The target was an IDEAL domain-containing protein, possibly a single domain of it.

Target sequence: MKIEPTKEFACTLGVMLGSKLIWYKHFQLFCDDIILEYAKPPYWIIELAAVRYQGTAIEIVNKYIRSEPFITYYNSKHCDQYIACLYIKYARRELSWASLLLEAGQYADGCEAVKEPCEYFYELLTEYEAEEFDIELEHKQREEIQDKFRNEIDEVQEMYDVFRVYFKQYIQKEREASKP

Starting minibinder sequence: MSEEMEEILDSLESIMEVAAAGGSEEALEEALEVFLKHHPTEDGEEFARKVKEAGGDIEKVEQLVKEILALLD

All structures and binding effects described here were computed, and none is an experimental measurement.

The first candidate, Lys66Ala in helix 4 of the binder, came out behind the starting design in the prediction. Neither sequence could be placed on the target with confidence, so the cost of removing this long, positively charged side chain could not be traced to a contact. The starting design remained the incumbent.

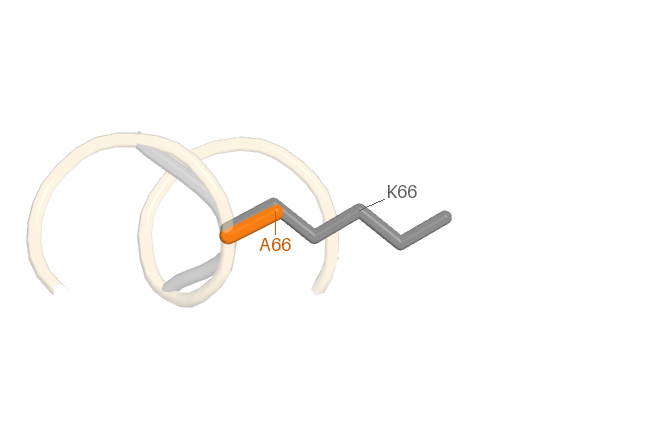
Lys66Ala, with the old binder overlaid on the new pose; close-ups show old side chains in gray, new ones in orange and target residues in blue, though none is near enough to draw here. Only one of the repeated predictions is pictured each time, with dashes for its possible hydrogen bonds; the discussion ignores those that don't recur across predictions.

Glu30Leu/Glu62Lys underperformed the incumbent in silico. The pair replaced an acid in helix 2 with a hydrophobic residue and reversed a charge in helix 4. The binding mode stayed uncertain, leaving no structural explanation.

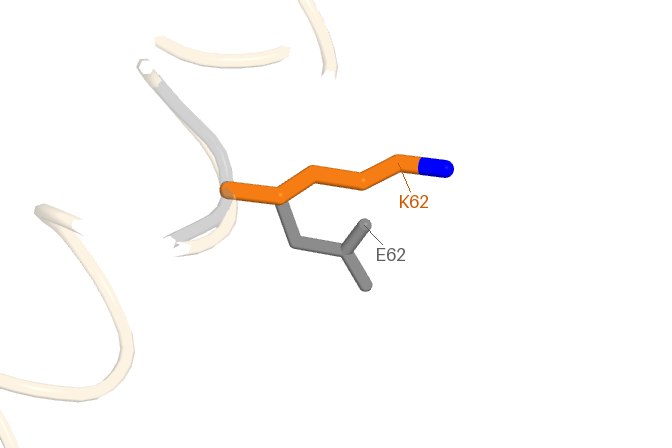
Glu62Lys, with the old binder overlaid on the new pose and no target residue within drawing range.

Ala20Glu/Ile58Val was predicted to bind more weakly than the incumbent. It added a negative charge to helix 1 and shortened a hydrophobic side chain in helix 4, again without yielding a dependable pose.

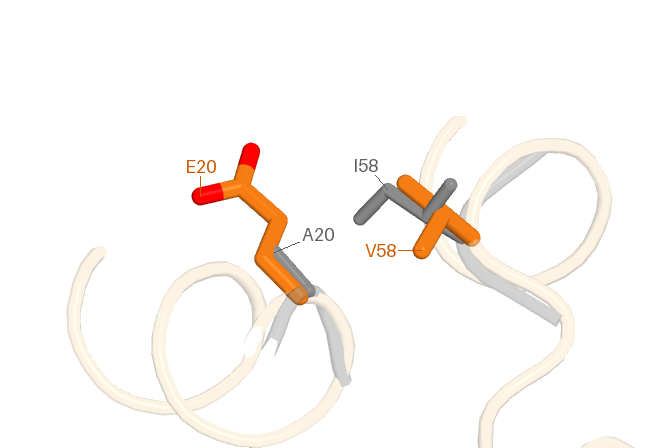
Ala20Glu/Ile58Val, with the old binder overlaid on the new pose and no target residue close enough to show.

With Ser14Leu, the binder came out behind in the prediction. Exchanging a small polar side chain in helix 1 for a larger hydrophobic one did not establish a defined interface.

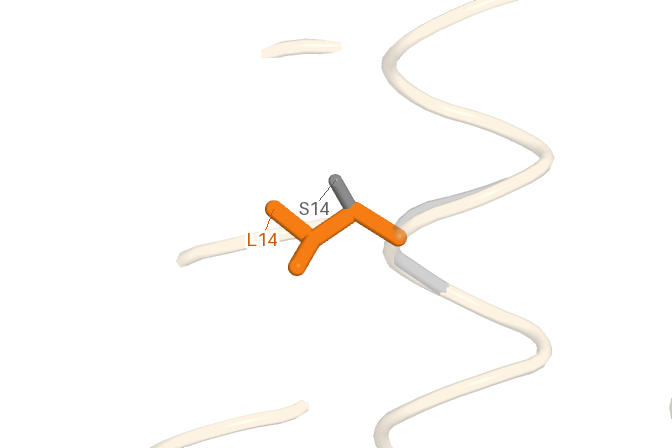
Ser14Leu, with the old binder overlaid on the new pose and no target residue near enough to draw.

Leu9His, also in helix 1, underperformed in silico. Histidine is more polar than leucine and less inclined to form a helix, but without a reliable complex the cause remained open. The starting design was kept.

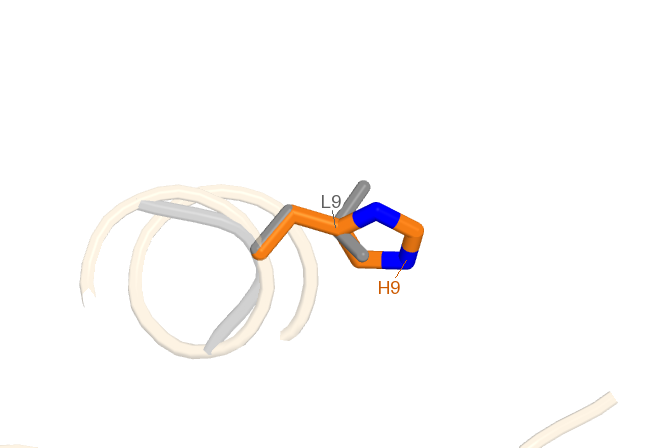
Leu9His, with the old binder overlaid on the new pose and no target residue in range.

Glu13Phe/Ser14Asp came out ahead in the prediction, and the binder now adopted a well-defined pose. Phe13, in helix 1, packed against target Arg164, Phe167, Lys168 and Ile171, while its neighbor Asp14 formed a salt bridge with Arg164. An aromatic ring plausibly suited this stretch of target helix, where hydrophobic residues lay beside the aliphatic stems of basic side chains, and the acid complemented the positive charge. Neither substitution was tested alone, so they shared the credit. This candidate became the incumbent.

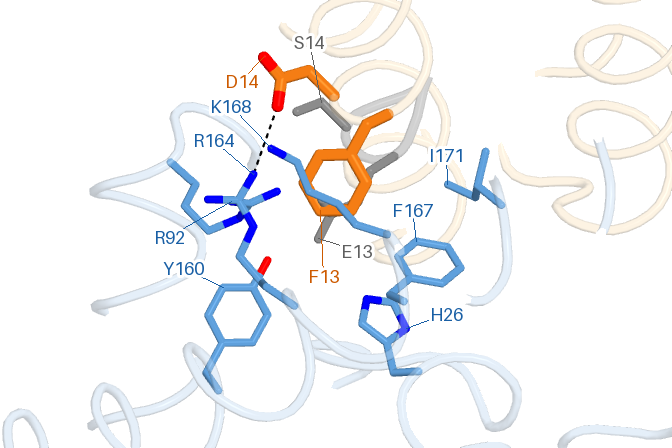
Glu13Phe/Ser14Asp among target Arg92, Arg164, Phe167, Lys168 and Ile171.

Val18Thr/Ile58Gln was predicted to bind far more weakly than the new incumbent. Binder Val18, in helix 1, had only grazed target Glu94, whereas Ile58, in helix 4, had packed against Trp23 in a target loop. With both positions made polar, the pose became uncertain. Loss of a hydrophobic partner for the tryptophan was a plausible cause, although the substitutions were not separated.

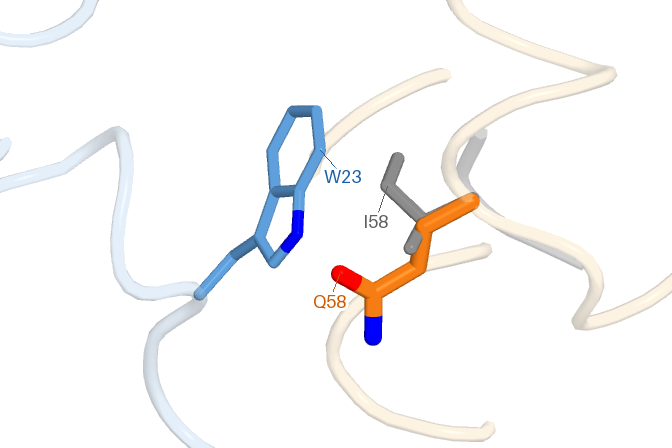
Ile58Gln beside target Trp23, with the candidate overlaid on the earlier design's pose.

Phe13Arg/Ile58Lys underperformed by a wide margin in silico. Binder Phe13 had rested on target Arg164, Phe167, Lys168 and Ile171, and Ile58 on Trp23; their replacements gave no reliable complex. The pair removed hydrophobic surface from two binder helices and would have brought a positive charge up to Arg164 and Lys168, either of which could have contributed.

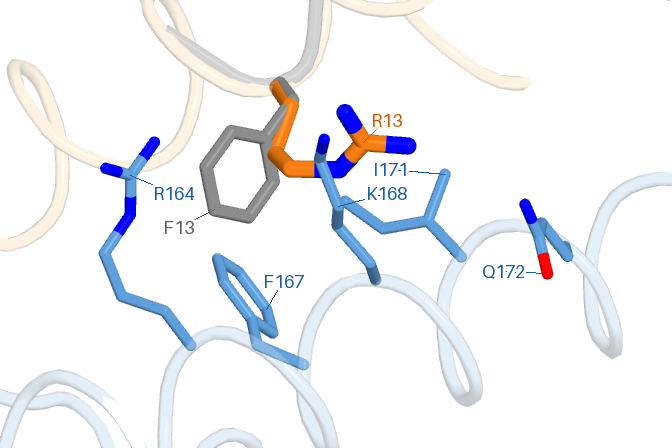
Phe13Arg near target Arg164, Phe167, Lys168 and Ile171, with the candidate overlaid on the earlier design's pose.

The single substitution Glu17Leu came out far behind in the prediction. From helix 1, binder Glu17 had formed salt bridges with target Arg92 and Arg164, hydrogen-bonded to His26 and Tyr160, and packed against His26 and Phe167. Leucine, though comparable in size, can neither pair with a charge nor accept a side-chain hydrogen bond, and the defined pose was lost. This pointed to the carboxylate as an anchor linking several parts of the target.

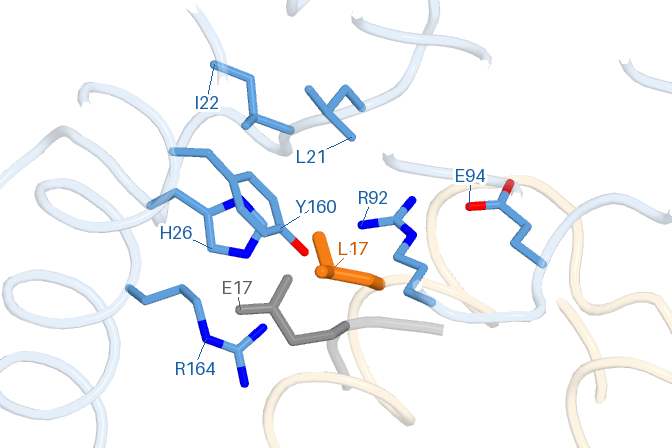
Glu17Leu with target His26, Arg92, Tyr160 and Arg164.

For Glu17Arg/Glu30Ala, predicted binding was much weaker than for the incumbent, and the binder's placement was uncertain. Arginine at position 17 would have faced the target arginines that the glutamate had paired with, while alanine removed the acid through which binder Glu30, in helix 2, had bridged to target Arg93. Given the leucine result, losing Glu17 could have been sufficient.

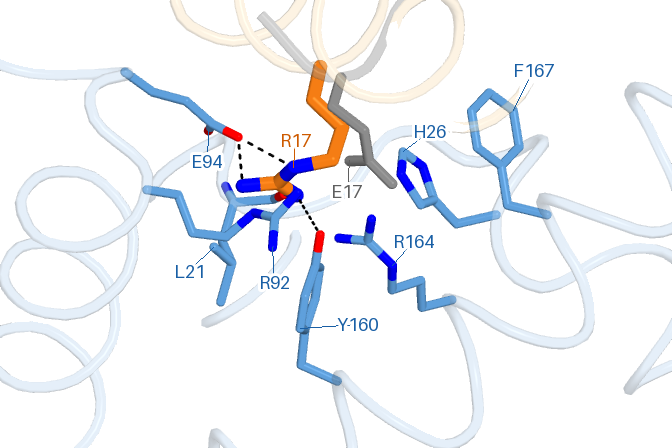
Glu17Arg with target His26, Arg92, Tyr160, Arg164 and Phe167.

Glu17Asp/Ala21Asp also underperformed heavily in silico, with no dependable pose. Aspartate kept the charge at position 17 but was a methylene shorter, perhaps too short to reach the glutamate's partners. Binder Ala21, at the end of helix 1, had made a backbone hydrogen bond to target Lys89 and packed against Glu94, where a new acid could have been repelled. The result therefore did not establish whether aspartate alone could replace Glu17.

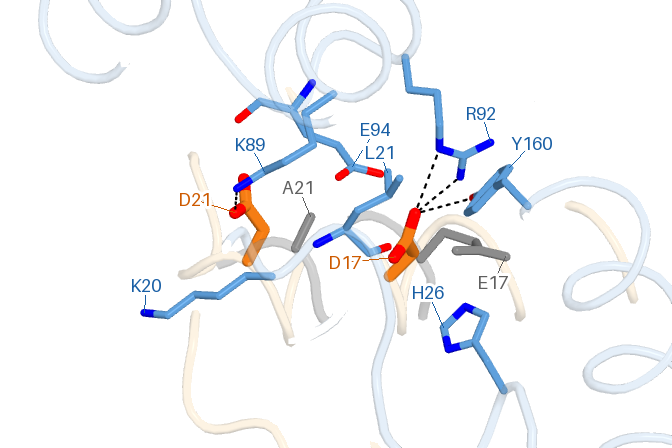
Glu17Asp/Ala21Asp with target His26, Lys89, Arg92, Glu94 and Tyr160.

Asp14His/Glu62Pro/Leu69Met was predicted to bind much more weakly. Binder Asp14 had paired with target Arg164. In helix 4, Glu62 had packed against target Trp23, Lys25 and Tyr170, with a salt bridge to the lysine and a hydrogen bond to the tyrosine, despite lying near the like-charged Glu174; Leu69 had rested on Arg175. The candidate could not be placed reliably. Removing both acids and putting a proline within a helix offered likely, but inseparable, explanations.

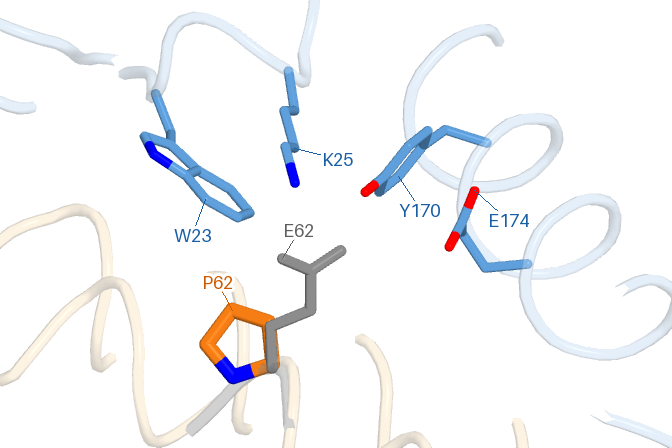
Glu62Pro near target Trp23, Lys25, Tyr170 and Glu174, with the candidate overlaid on the earlier design's pose.

Leu9Ile/Ala21Lys/Glu45Tyr came out behind in the prediction. Binder Leu9 had packed against target Arg175, and Ala21 had contacted Lys89 and Glu94, while Glu45, in helix 3, had no consistent partner. The pose again became uncertain. A long basic side chain at position 21 may have fitted poorly near target Lys89, but its effect was not isolated. The Glu13Phe/Ser14Asp design remained the incumbent.

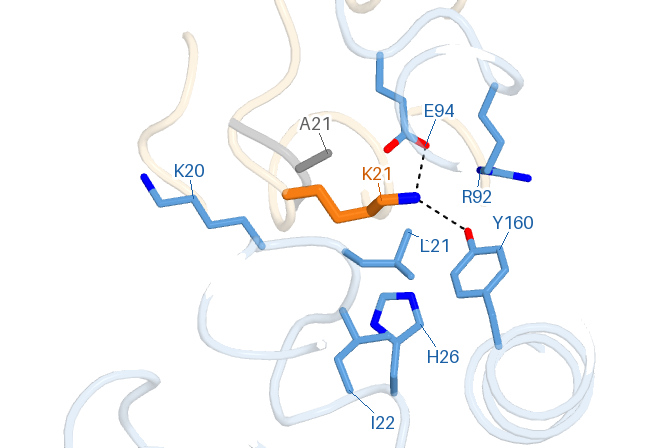
Ala21Lys with target Lys20, Leu21, Ile22, Arg92 and Glu94.

Ala20Gly outperformed the incumbent by a wide margin in silico. Near the end of helix 1, binder Ala20 had made only marginal contact with target Lys20, Trp23 and His26, whereas Gly20 formed a backbone hydrogen bond to Trp23. Further along the interface, binder Asp10 gained a salt bridge and a backbone hydrogen bond with target Arg164, and Asp14 gained a salt bridge with Arg92. Some contacts were lost: binder Phe13 with target Arg164, Met16 with Phe167, and the Ala21 backbone with Lys89. Removing the methyl group may have let the helix settle closer to the target loop and align its acids better with the arginines. This candidate became the incumbent.

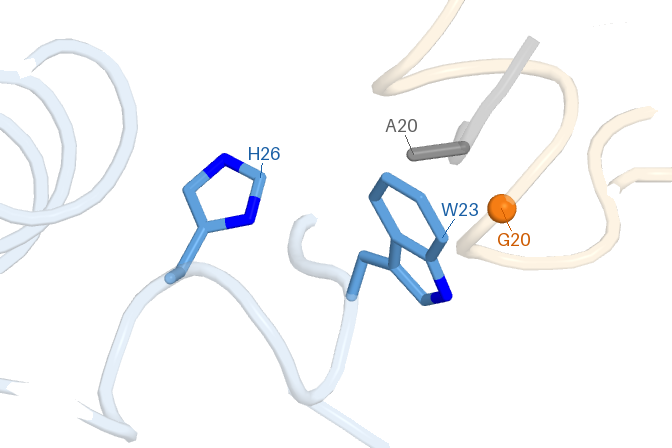
Ala20Gly beside target Trp23 and His26.

Much weaker binding was predicted for Ala21Ser. In the incumbent, binder Ala21 now packed against target Lys20 and Ile22; with serine, no reliable pose remained. A hydroxyl may have been poorly accommodated against this loop, in keeping with the earlier candidates carrying aspartate or lysine here, although that hardly explained so large an effect from so small a change.

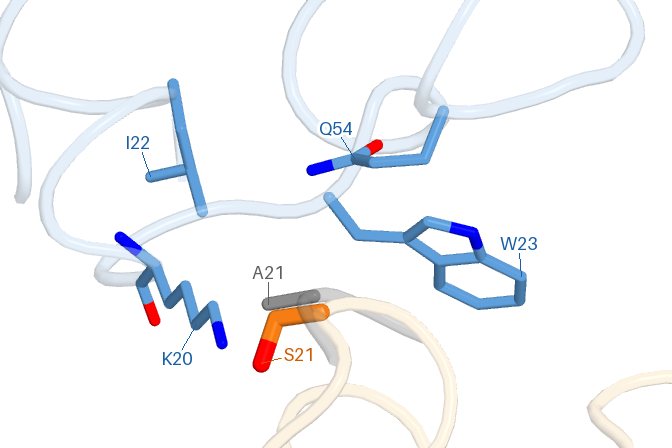
Ala21Ser near target Lys20, Ile22, Trp23 and Gln54, with the candidate overlaid on the earlier design's pose.

Met16Leu/Glu30Arg/Thr41Ser came out ahead in the prediction. In helix 1, binder Leu16 preserved the methionine's packing against target Ile171. Glu30 had packed against target Arg93 and formed a salt bridge with it, whereas Arg30 hydrogen-bonded to that residue's backbone, suggesting that the salt bridge was dispensable. Position 41, in a binder loop, had no lasting target contact with either side chain. The contacts did not reveal which substitution produced the gain, and all three were carried into the new incumbent.

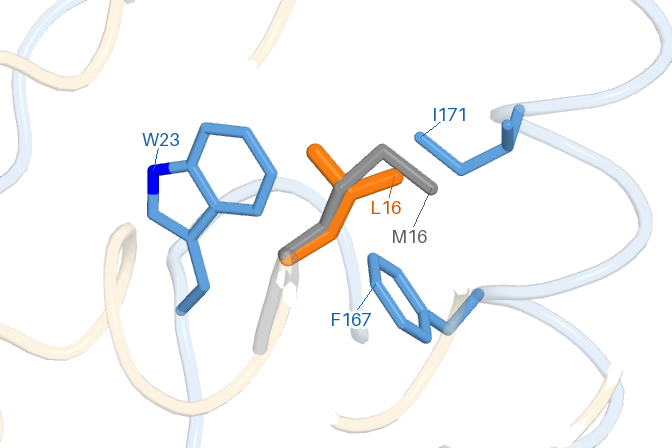
Met16Leu with target Trp23, Phe167 and Ile171.

Leu16Thr/Glu62Trp was predicted to bind far more weakly, and the pose shifted. Binder Thr16 packed against target Trp23 and Phe167 rather than Ile171. Trp62 spread across target Trp23, Lys25, Phe167, Tyr170, Ile171 and Glu174, but could not keep the glutamate's salt bridge with Lys25. Binder Met5 and Leu9 gained packing against target Arg175, and Phe13 against Arg164. However, binder Asp10 and Glu17 both lost their salt bridges with Arg164, and Asp10 also lost its backbone hydrogen bond. The broader packing apparently failed to compensate for the disrupted polar network.

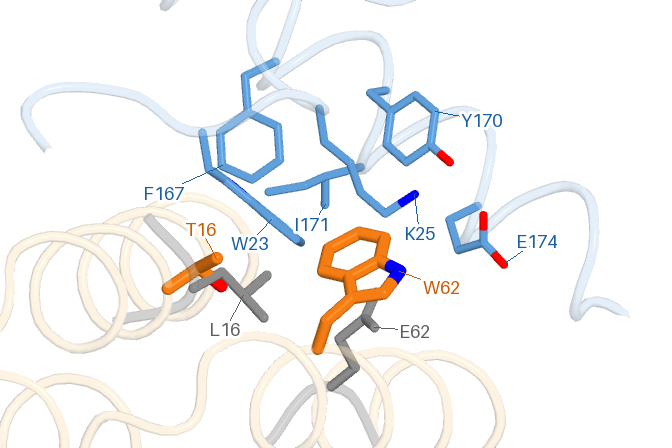
Leu16Thr/Glu62Trp with target Trp23, Lys25, Phe167, Tyr170, Ile171 and Glu174.

Glu17Ile/Gly23Asp/Ala27Asn came out far behind in the prediction, also in a shifted pose. Binder Ile17 retained only packing against target His26, giving up the glutamate's hydrogen bonds and its salt bridges with Arg92 and Arg164. Loop position 23 of the binder, previously without a steady partner, now touched target Lys20 and paired with Lys89. Asn27, in helix 2, packed against target Glu94 as the alanine had. Elsewhere, binder Asp10 lost its salt bridge with target Lys168, Leu16 left Ile171, and Ala21 left Ile22. The new peripheral salt bridge seemed a poor exchange for the central glutamate, and the incumbent was retained.

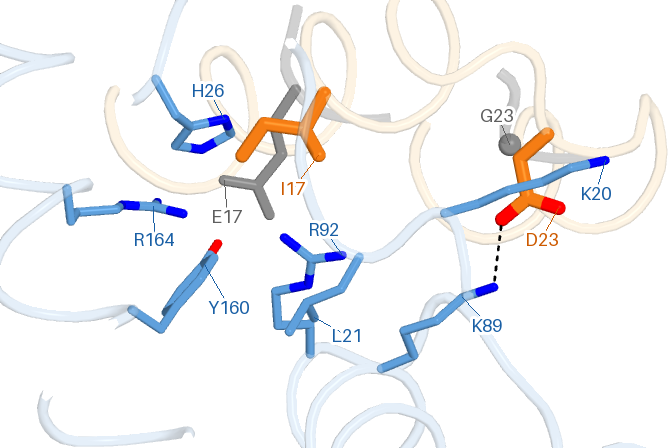
Glu17Ile/Gly23Asp with target Lys20, His26, Lys89, Arg92, Tyr160 and Arg164.

The best design overall therefore carried Glu13Phe/Ser14Asp/Met16Leu/Ala20Gly/Glu30Arg/Thr41Ser. It far outperformed the starting design in silico, and its interface was modelled with confidence.

Final minibinder sequence: MSEEMEEILDSLFDILEVAGAGGSEEALERALEVFLKHHPSEDGEEFARKVKEAGGDIEKVEQLVKEILALLD

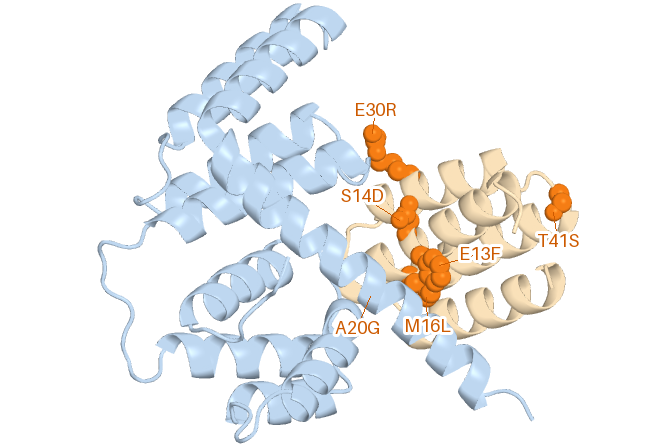
The final complex, with the target in pale blue, the binder in pale orange and side chains that differ from the start as orange spheres.

Against this target, the predictions favored a helix presenting acids beside a hydrophobic patch. Binder Asp10, Asp14 and Glu17 all paired with target Arg164; Asp10 also reached Lys168, and the other two reached Arg92. Glutamate was preferred at position 17, where it also hydrogen-bonded to target His26 and Tyr160. Alongside these acids, an aromatic residue at 13 covered target Lys168 and Ile171, and leucine at 16 packed against Ile171. Where the helix ended against the target's Lys20–Trp23 loop, small residues were favored: glycine at 20 and alanine at 21.

Supporting contacts came from binder Val18 and Ala27 on target Glu94, Arg30 on the Arg93 backbone, a hydrophobic Ile58 on Trp23, an acidic Glu62 paired with Lys25, and Leu69 and Asp73 on Arg175. The predictions argued against replacing Glu17 or placing a polar residue at 21. Less conclusively, because they were tested only in combinations, they also disfavored a positive charge at 13, polar residues at 58, and proline or tryptophan at 62. Added packing or peripheral salt bridges were not favored when the acidic network around target Arg164 was broken in exchange.